Sequence changes in a minibinder against an Azospirillum nucleotidyl transferase domain protein

The target was a polymerase nucleotidyl transferase domain-containing protein from Azospirillum.

Target sequence: MAVVDTRNDEKLQILLDRIVPALEPEAVYLFGSRARGDFDEDSDYDLLVIVPDDAPKERRSAVFAHAAKSGTGIPADIVPCRRSFFEANRNQVGTLSYKATHEGVRVYTI

Starting binder sequence: MSEKDKKMYKIAEELLKKLGISEETINKKREFAKEYGASPYAVFIDLLGRAWTEGRISTSEYKKMKKEYKERVKKVEAQ

Co-folded model of the target and the binder:
């Protein structure tokens, strides 16, 4: 299994610097091509952002997350997910939570 | 709102309605997006991603819908 070095990914760190203060997540998973190692320079970042179940609606919204990373020029899909939904689905094949758990890399945690 | 943004919202609405997402839900998200200056794509991904995280659509369906949106937007941008 290829291991990607997310700690030295400058674009990823820029995204996290915007996303973490805005959404106050418990964890962030990178998934998709950037997690698998089969990406090129123009590949999107795919981020699953685990938020507390009682987070306000702003912090549970991809709209809000997109606004927070605006101006970076880094193409990224940011998908917030309540902790309870993540835990319920992480072992259910075909879900995003399963994909993040089994293919992804946890790039931030509290 | 630009003419390109209007066309992008139309694409998003058409695709999201195919998943049974109500016009009311889509309109509320557009109002929220206006508040934060977010793009039509952000509205699309917000609602599509929620359906995905909640297990209402599979990863395969999510990828298919995202690809369809991007293809239709490319046609709009080429005009």
């Amino acid at each position: 299994m290829a291991v990607v070095d997310t700690r030295n990914d400058e674009k990823l760190q820029i995204l996290l610097d915007r996303i973490v203060p805005a959404l106050e997540p418990e964890a962030v998973y990178l998934f998709g091509s950037r997690a698998r190692g089969d990406f090129d320079e123009d590949s999107d970042y795919d981020l699953l952002v685990i938020v507390p179940d009682d987070a306000p609606k702003e912090r549970r919204s991809a709209v809000f997350a997109h606004a927070a990373k605006s101006g970076t020029g880094i193409p990224a899909d940011i998908v917030p997910c309540r902790r309870s939904f993540f835990e319920a689905n992480r072992n259910q094949v075909g879900t995003l939570s399963y994909k993040a758990t089994h293919e992804g890399v946890r790039v931030y945690t509290i | 709102m630009s003419e390109k943004d209007k066309k992008m919202y139309k694409i998003a609405e058409e695709l999201l309605k195919k998943l049974g997402i109500s016009e009311e839900t889509i309109n509320k998200k557009r109002e929220f997006a206006k508040e934060y200056g977010a793009s039509p794509y952000a509205v699309f991904i917000d609602l599509l991603g929620r359906a995905w995280t909640e297990g209402r659509i599979s990863t395969s369906e999510y990828k298919k819908m995202k690809k369809e949106y991007k293809e239709r937007v490319k046609k709009v941008e080429a005009q």

All structures and binding effects were computed, not measured, and may be mistaken.

The first mutant carried A42->E in helix 3 of the binder, where alanine had rested against target V63 and H66. The interface was predicted to become stronger. Glutamate kept only the H66 contact, while binder Y36 reached target V63 and A67 and binder A38 reached V63. These gains may have outweighed losses elsewhere, including a salt bridge from binder K70 to target D44. The mutant became the template, the design on which further changes were made.

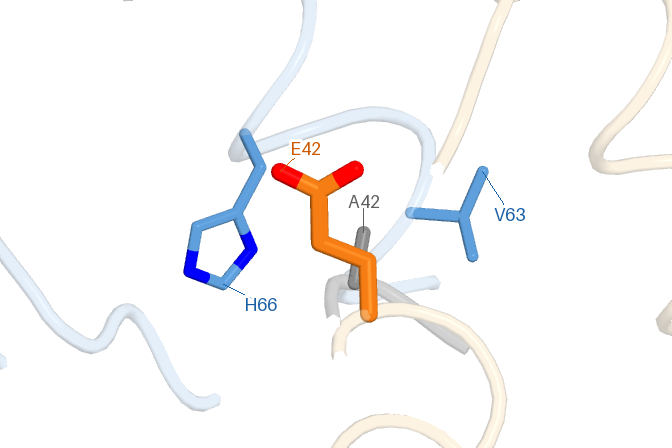
A42->E beside target V63 and H66, with the old side chain gray, the new one orange and target residues blue. In every panel, a dashed line is a polar contact in that particular model; a bond that most other predictions lack is treated as absent in the text.

T59->D, in helix 4, replaced a threonine that hydrogen-bonded to the backbone of target G94 and T95 and lay against K99. The binder was expected to attach less firmly than the template, and the change was dropped. Aspartate formed a salt bridge with K99 and kept the backbone-to-backbone bond with G94, but in this setting the charge pair apparently did not repay the loss of the hydroxyl's bonds.

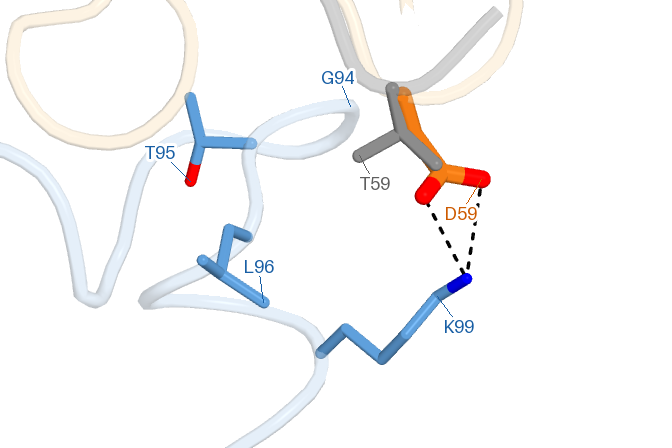
T59->D with target G94, T95, L96 and K99.

D46->E lengthened a helix 3 aspartate that hydrogen-bonded to target S61 and the backbone of A62 and V63. In the prediction, this looked like a far worse binder than the template. Glutamate made the same hydrogen bonds, so the contacts did not explain the result, although fitting a longer side chain may have introduced strain.

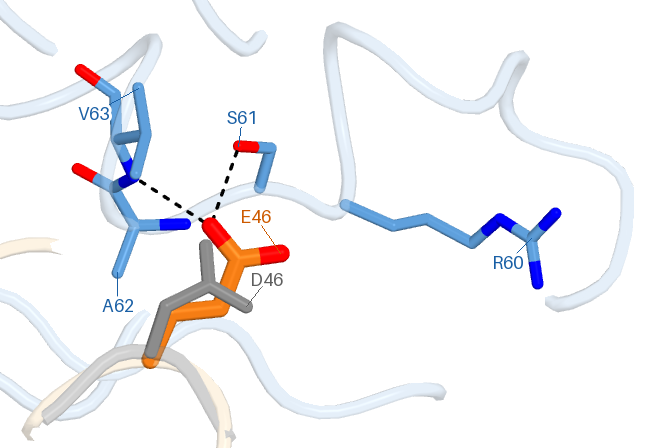
D46->E with target R60, S61, A62 and V63.

T59->Y put an aromatic ring in place of the threonine bonded to the target's G94 and T95 loop. The computed comparison of binding favored the template. Tyrosine contacted target F31 and K99, and salt bridges appeared elsewhere, but the side-chain bonds to the loop were lost. Added bulk seemed a poor substitute for a close fit there.

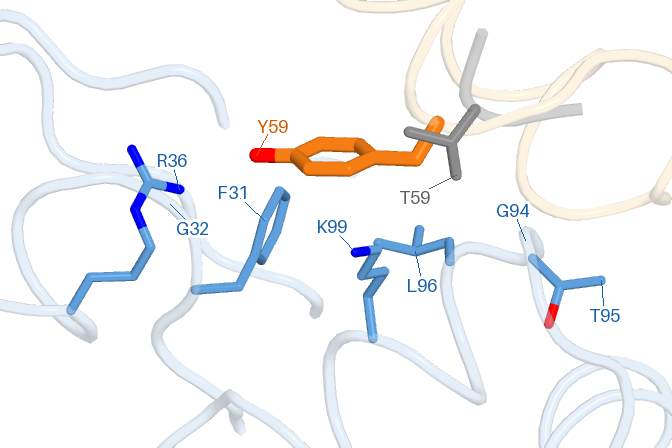
T59->Y among target residues including F31, G94 and K99.

D46->L exchanged the binder carboxylate held by target S61, A62 and V63 for a nonpolar group of similar size. With leucine in place, the binder was predicted to underperform the template by a wide margin. It could not be placed reliably on the target, plausibly because leucine cannot accept hydrogen bonds from backbone amides.

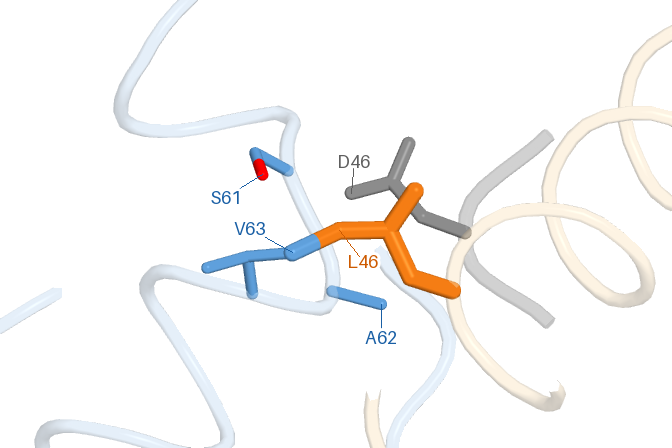
D46->L with target S61, A62 and V63.

E42->M/W52->V altered two helix 3 residues, the glutamate next to target H66 and the tryptophan against target F31 and L96. The modelled interface became stronger, and both changes entered the template. Methionine stayed on H66 and valine kept only L96, while binder T59 gained packing and a hydrogen bond with that leucine. Removing the large ring may have let helix 4 settle closer, but this mutant alone could not separate the two changes.

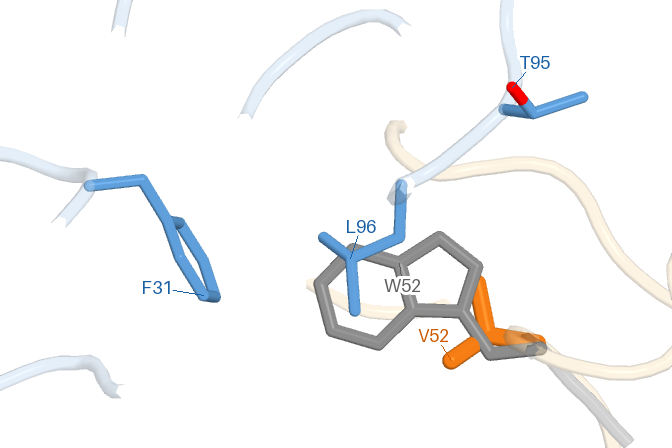
W52->V with target F31, T95 and L96.

K29->Y replaced a helix 2 lysine that only grazed target S61 and V63. Carrying it, the binder was predicted to attach less firmly. Tyrosine found no lasting partner, and binder R50 gained a hydrogen bond to the backbone of target R60. These contacts offered no clear cause for the decline.

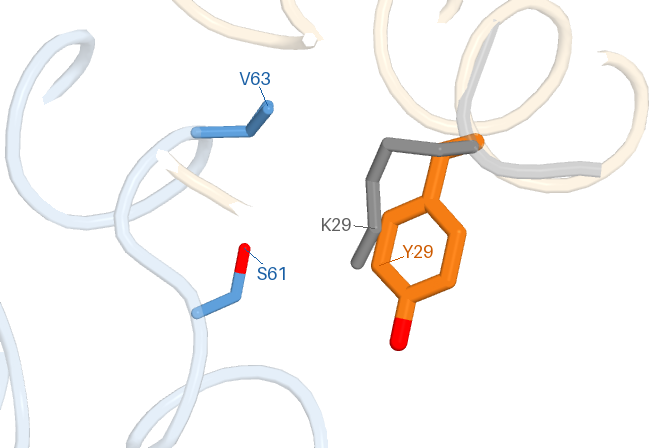
K29->Y with target S61 and V63.

T53->F enlarged a helix 3 residue that sat against target C81 and bonded through its backbone to target N89. The mutant was modelled as a far worse binder than the template. No dependable arrangement of the complex emerged, suggesting that the space beside C81 could not take a phenyl ring.

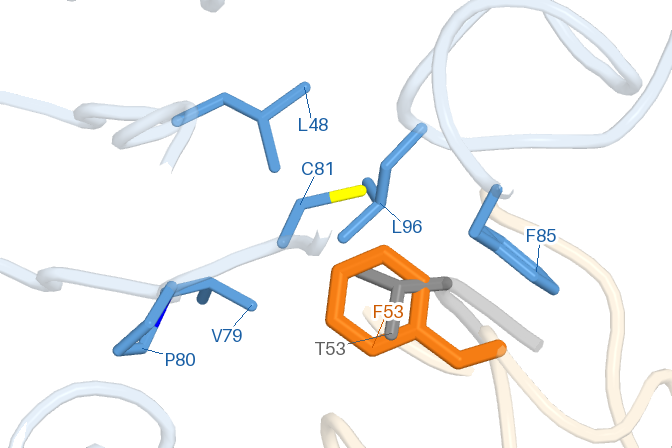
T53->F among target residues including V79, C81 and F85.

M42->A restored the original alanine where methionine had contacted target H66. Predicted binding was about a tie, and the template kept methionine. Alanine touched target V63 and H66, while binder Y36 and A38 lost V63, and Y36 also lost target A67. Since this mutant differed from the start only by W52->V, valine was probably the main source of the earlier paired gain.

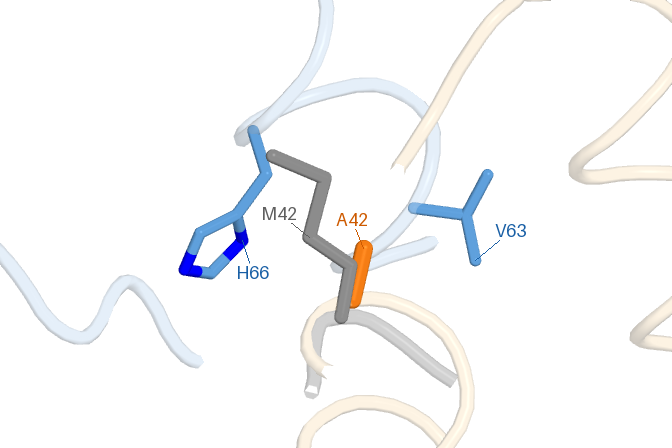
M42->A with target V63 and H66.

I45->G removed a helix 3 side chain with only marginal contact to target A62, H66 and D77. With glycine there, the binder was expected to fall far short of the template. Binder Y41 lost its hydrogen bond and packing with D77, which bonded to binder Y62 instead. Isoleucine may have supported its neighbors, and glycine also tends to destabilize helices.

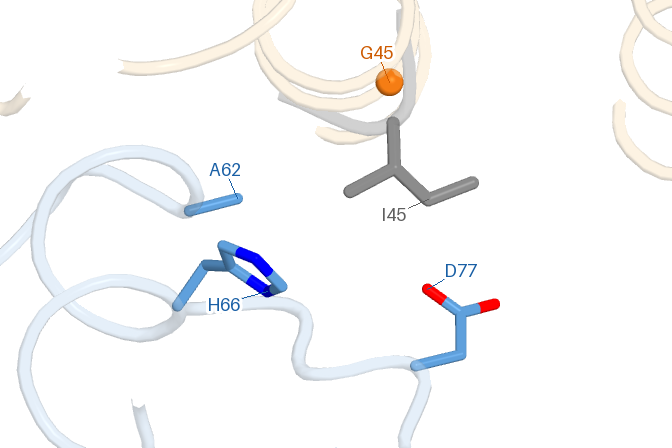
I45->G with target A62, H66 and D77.

Y36->F/Y62->E changed a helix 2 tyrosine lying across target V63, F64 and A67 and a helix 4 tyrosine that brushed target D77, V79 and L96. The interface was predicted to become far weaker, and the binding geometry was uncertain. A new negative charge near D77 was a plausible cause, but neither change was tested alone.

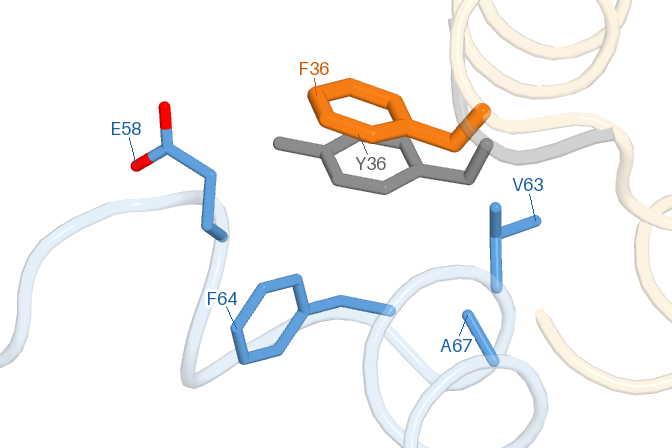
Y36->F, overlaid on the template's pose, with target E58, V63, F64 and A67.

D46->A cut the binder aspartate at target S61, A62 and V63 back to a methyl group. The binder was expected to attach far less firmly, and its position on the target was unresolved. Together with the glutamate and leucine results, this suggested that the site needed a carboxylate at the reach of aspartate.

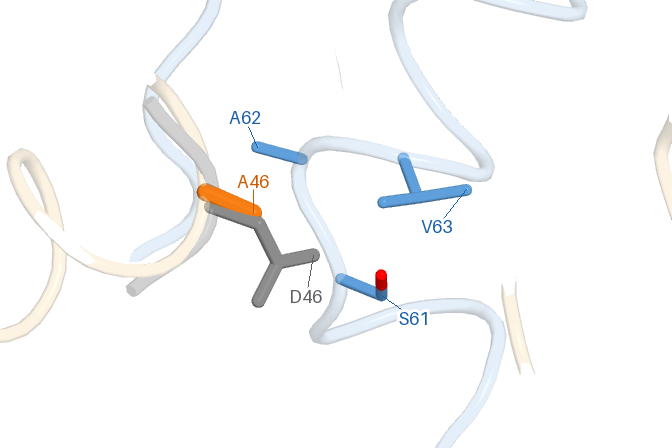
D46->A with target S61, A62 and V63.

A38->Y enlarged a binder loop residue that touched target V63. By prediction, the mutant looked much poorer at binding than the template. Tyrosine still met V63, as binder M42 now did, but binder Y36 lost target V63 and A67, and binder D46 lost its bond to the V63 backbone. The ring probably displaced better contacts around it.

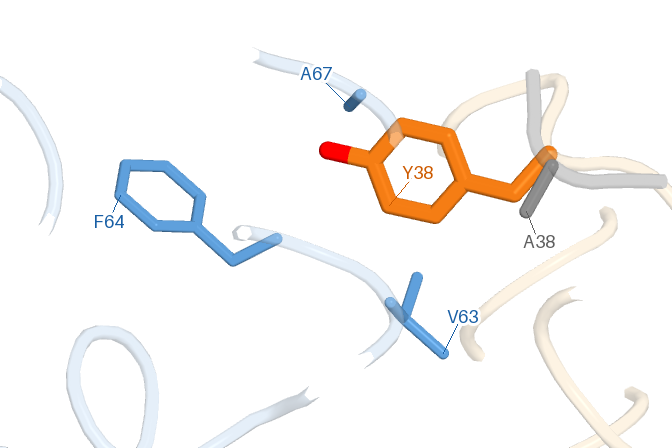
A38->Y with target V63, F64 and A67.

G49->W added a large side chain to helix 3 where glycine had scarcely reached target V79. The predicted binding advantage went heavily to the template. Tryptophan contacted target V79, C81, F85 and L96 and bonded to the P80 backbone, yet binder T59 lost its bonds to target T95 and L96, and binder Y41 lost packing with target D77. Despite its own contacts, the ring may have wedged the surfaces out of register.

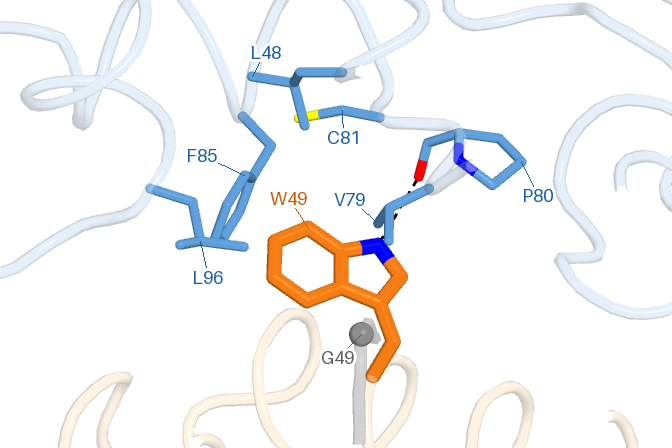
G49->W with target L48, V79, P80, C81, F85 and L96.

T53->V swapped a hydroxyl for a methyl group on the binder residue beside target C81 and N89. With valine in place, the binder was predicted to roughly match the template, which was retained. The C81 contact and the backbone bond to N89 both persisted. Given the phenylalanine result, size appeared to matter more here than the hydroxyl.

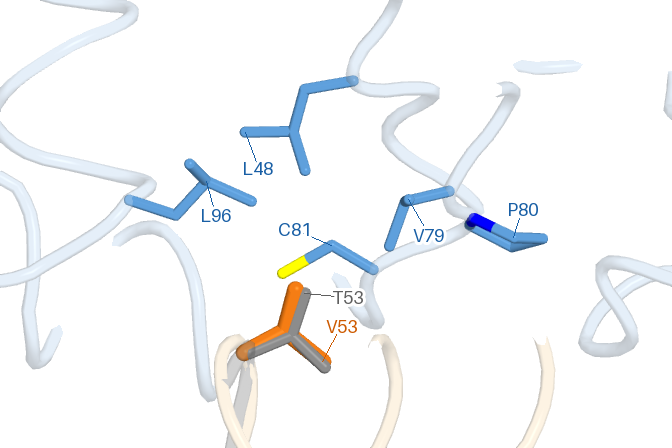
T53->V among target residues including V79, P80 and C81.

M42->Y introduced a ring where binder methionine lay against target H66. The computed interface became far weaker, with no trustworthy placement of the binder. A position that had accepted alanine, glutamate and methionine apparently lacked room for a rigid aromatic group.

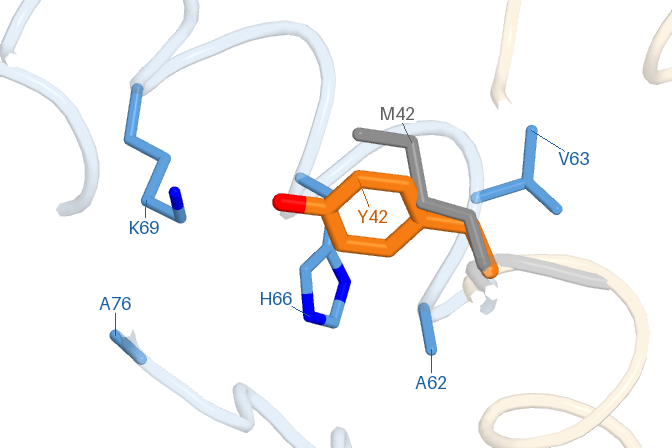
M42->Y, overlaid on the template's pose, near target A62, V63 and H66.

A33->F/M42->S changed a helix 2 alanine touching target V63 along with the methionine at target H66. The binder was predicted to attach far less firmly, and no reliable contacts could be assigned. Because position 42 had tolerated a small residue, crowding by phenylalanine seemed the likelier cause, though it was not isolated.

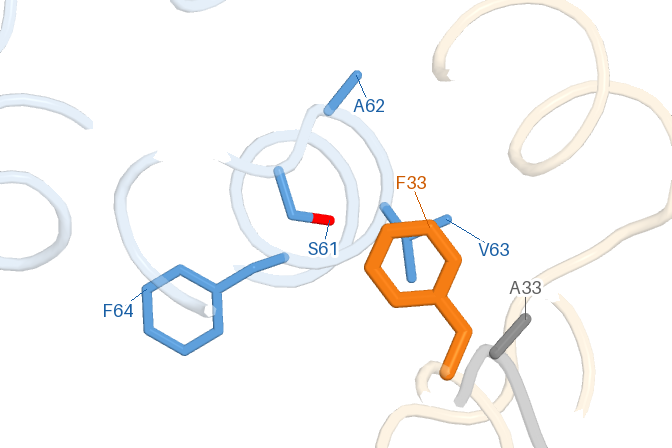
A33->F, overlaid on the template's pose, with target S61, A62, V63 and F64.

D46->L/G49->Y replaced the binder aspartate bonded to target S61, A62 and V63 and the glycine near target V79. This was modelled as a far worse binder than the template, without a well-defined complex. The result was consistent with the earlier losses from D46->L alone and from a large ring at position 49.

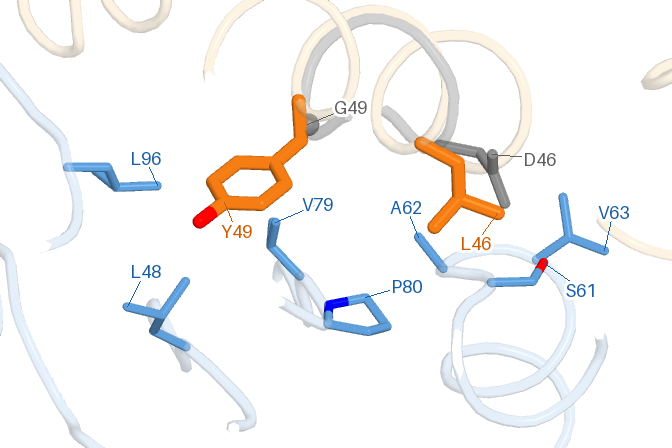
D46->L/G49->Y, overlaid on the template's pose, near target S61, A62, V63 and V79.

T59->D was tried again, now with M42 and V52 present, where threonine bonded to the backbone of target G94, T95 and L96 and touched L96 and K99. The predicted binding advantage went to the mutant, which became the template. Aspartate kept the backbone bond to G94, formed the K99 salt bridge and nestled against G94, T95, L96 and K99. The same change had been unfavorable alongside E42 and W52, so the smaller residue at 52 may have allowed this closer fit.

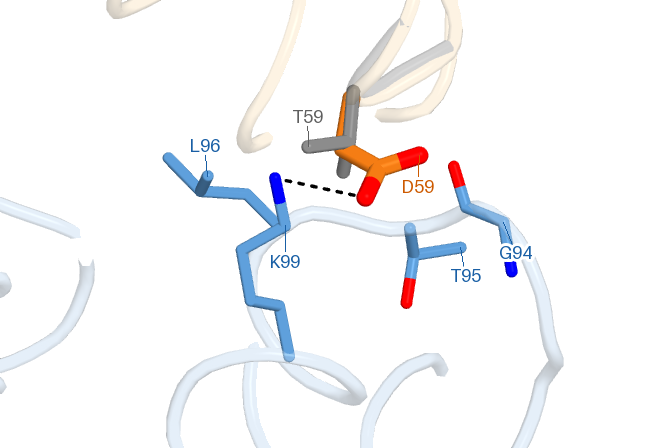
T59->D with target G94, T95, L96 and K99.

The best design overall carried A42->M/W52->V/T59->D and was predicted to bind far better than the start, with a confidently modelled interface.

Final binder sequence: MSEKDKKMYKIAEELLKKLGISEETINKKREFAKEYGASPYMVFIDLLGRAVTEGRISDSEYKKMKKEYKERVKKVEAQ

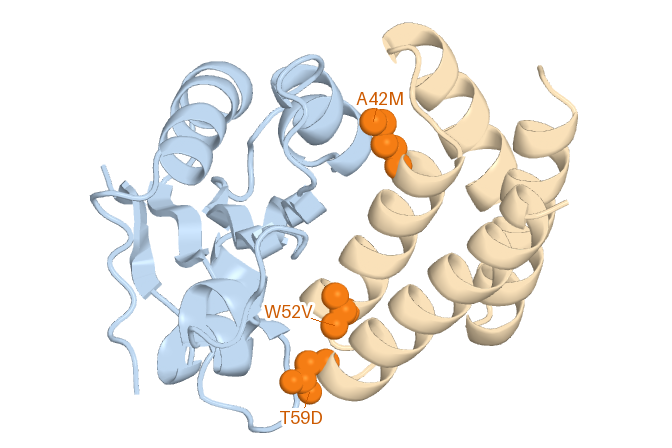
The final complex, with the target pale blue, the binder pale orange and side chains that differ from the start as orange spheres.

The predictions favored a binder with aspartate at 46, bonded to target S61 and the backbone of A62 and V63; longer, shorter and nonpolar replacements all fared far worse. They also favored valine over tryptophan at 52, against target L96, and aspartate at 59, paired with target K99, although the latter helped only once M42 and V52 were present. Binder position 42 accepted alanine or a flexible side chain beside target H66, and position 53 suited compact threonine or valine beside target C81.

The rest of the modelled interface rested on binder F32, A33 and Y36 around target V63, binder Y41 at target D77, binder E54 at target F85 and binder Y62 at target L96. Binder K66 paired with target D46 and D77, and binder K70 with target D44. None of these binder residues was changed on its own. The predictions argued against aromatic rings at binder positions 29, 38, 42, 49, 53 and 59, and against glycine at 45. With less certainty, they also disfavored a ring at 33 and an acid at 62.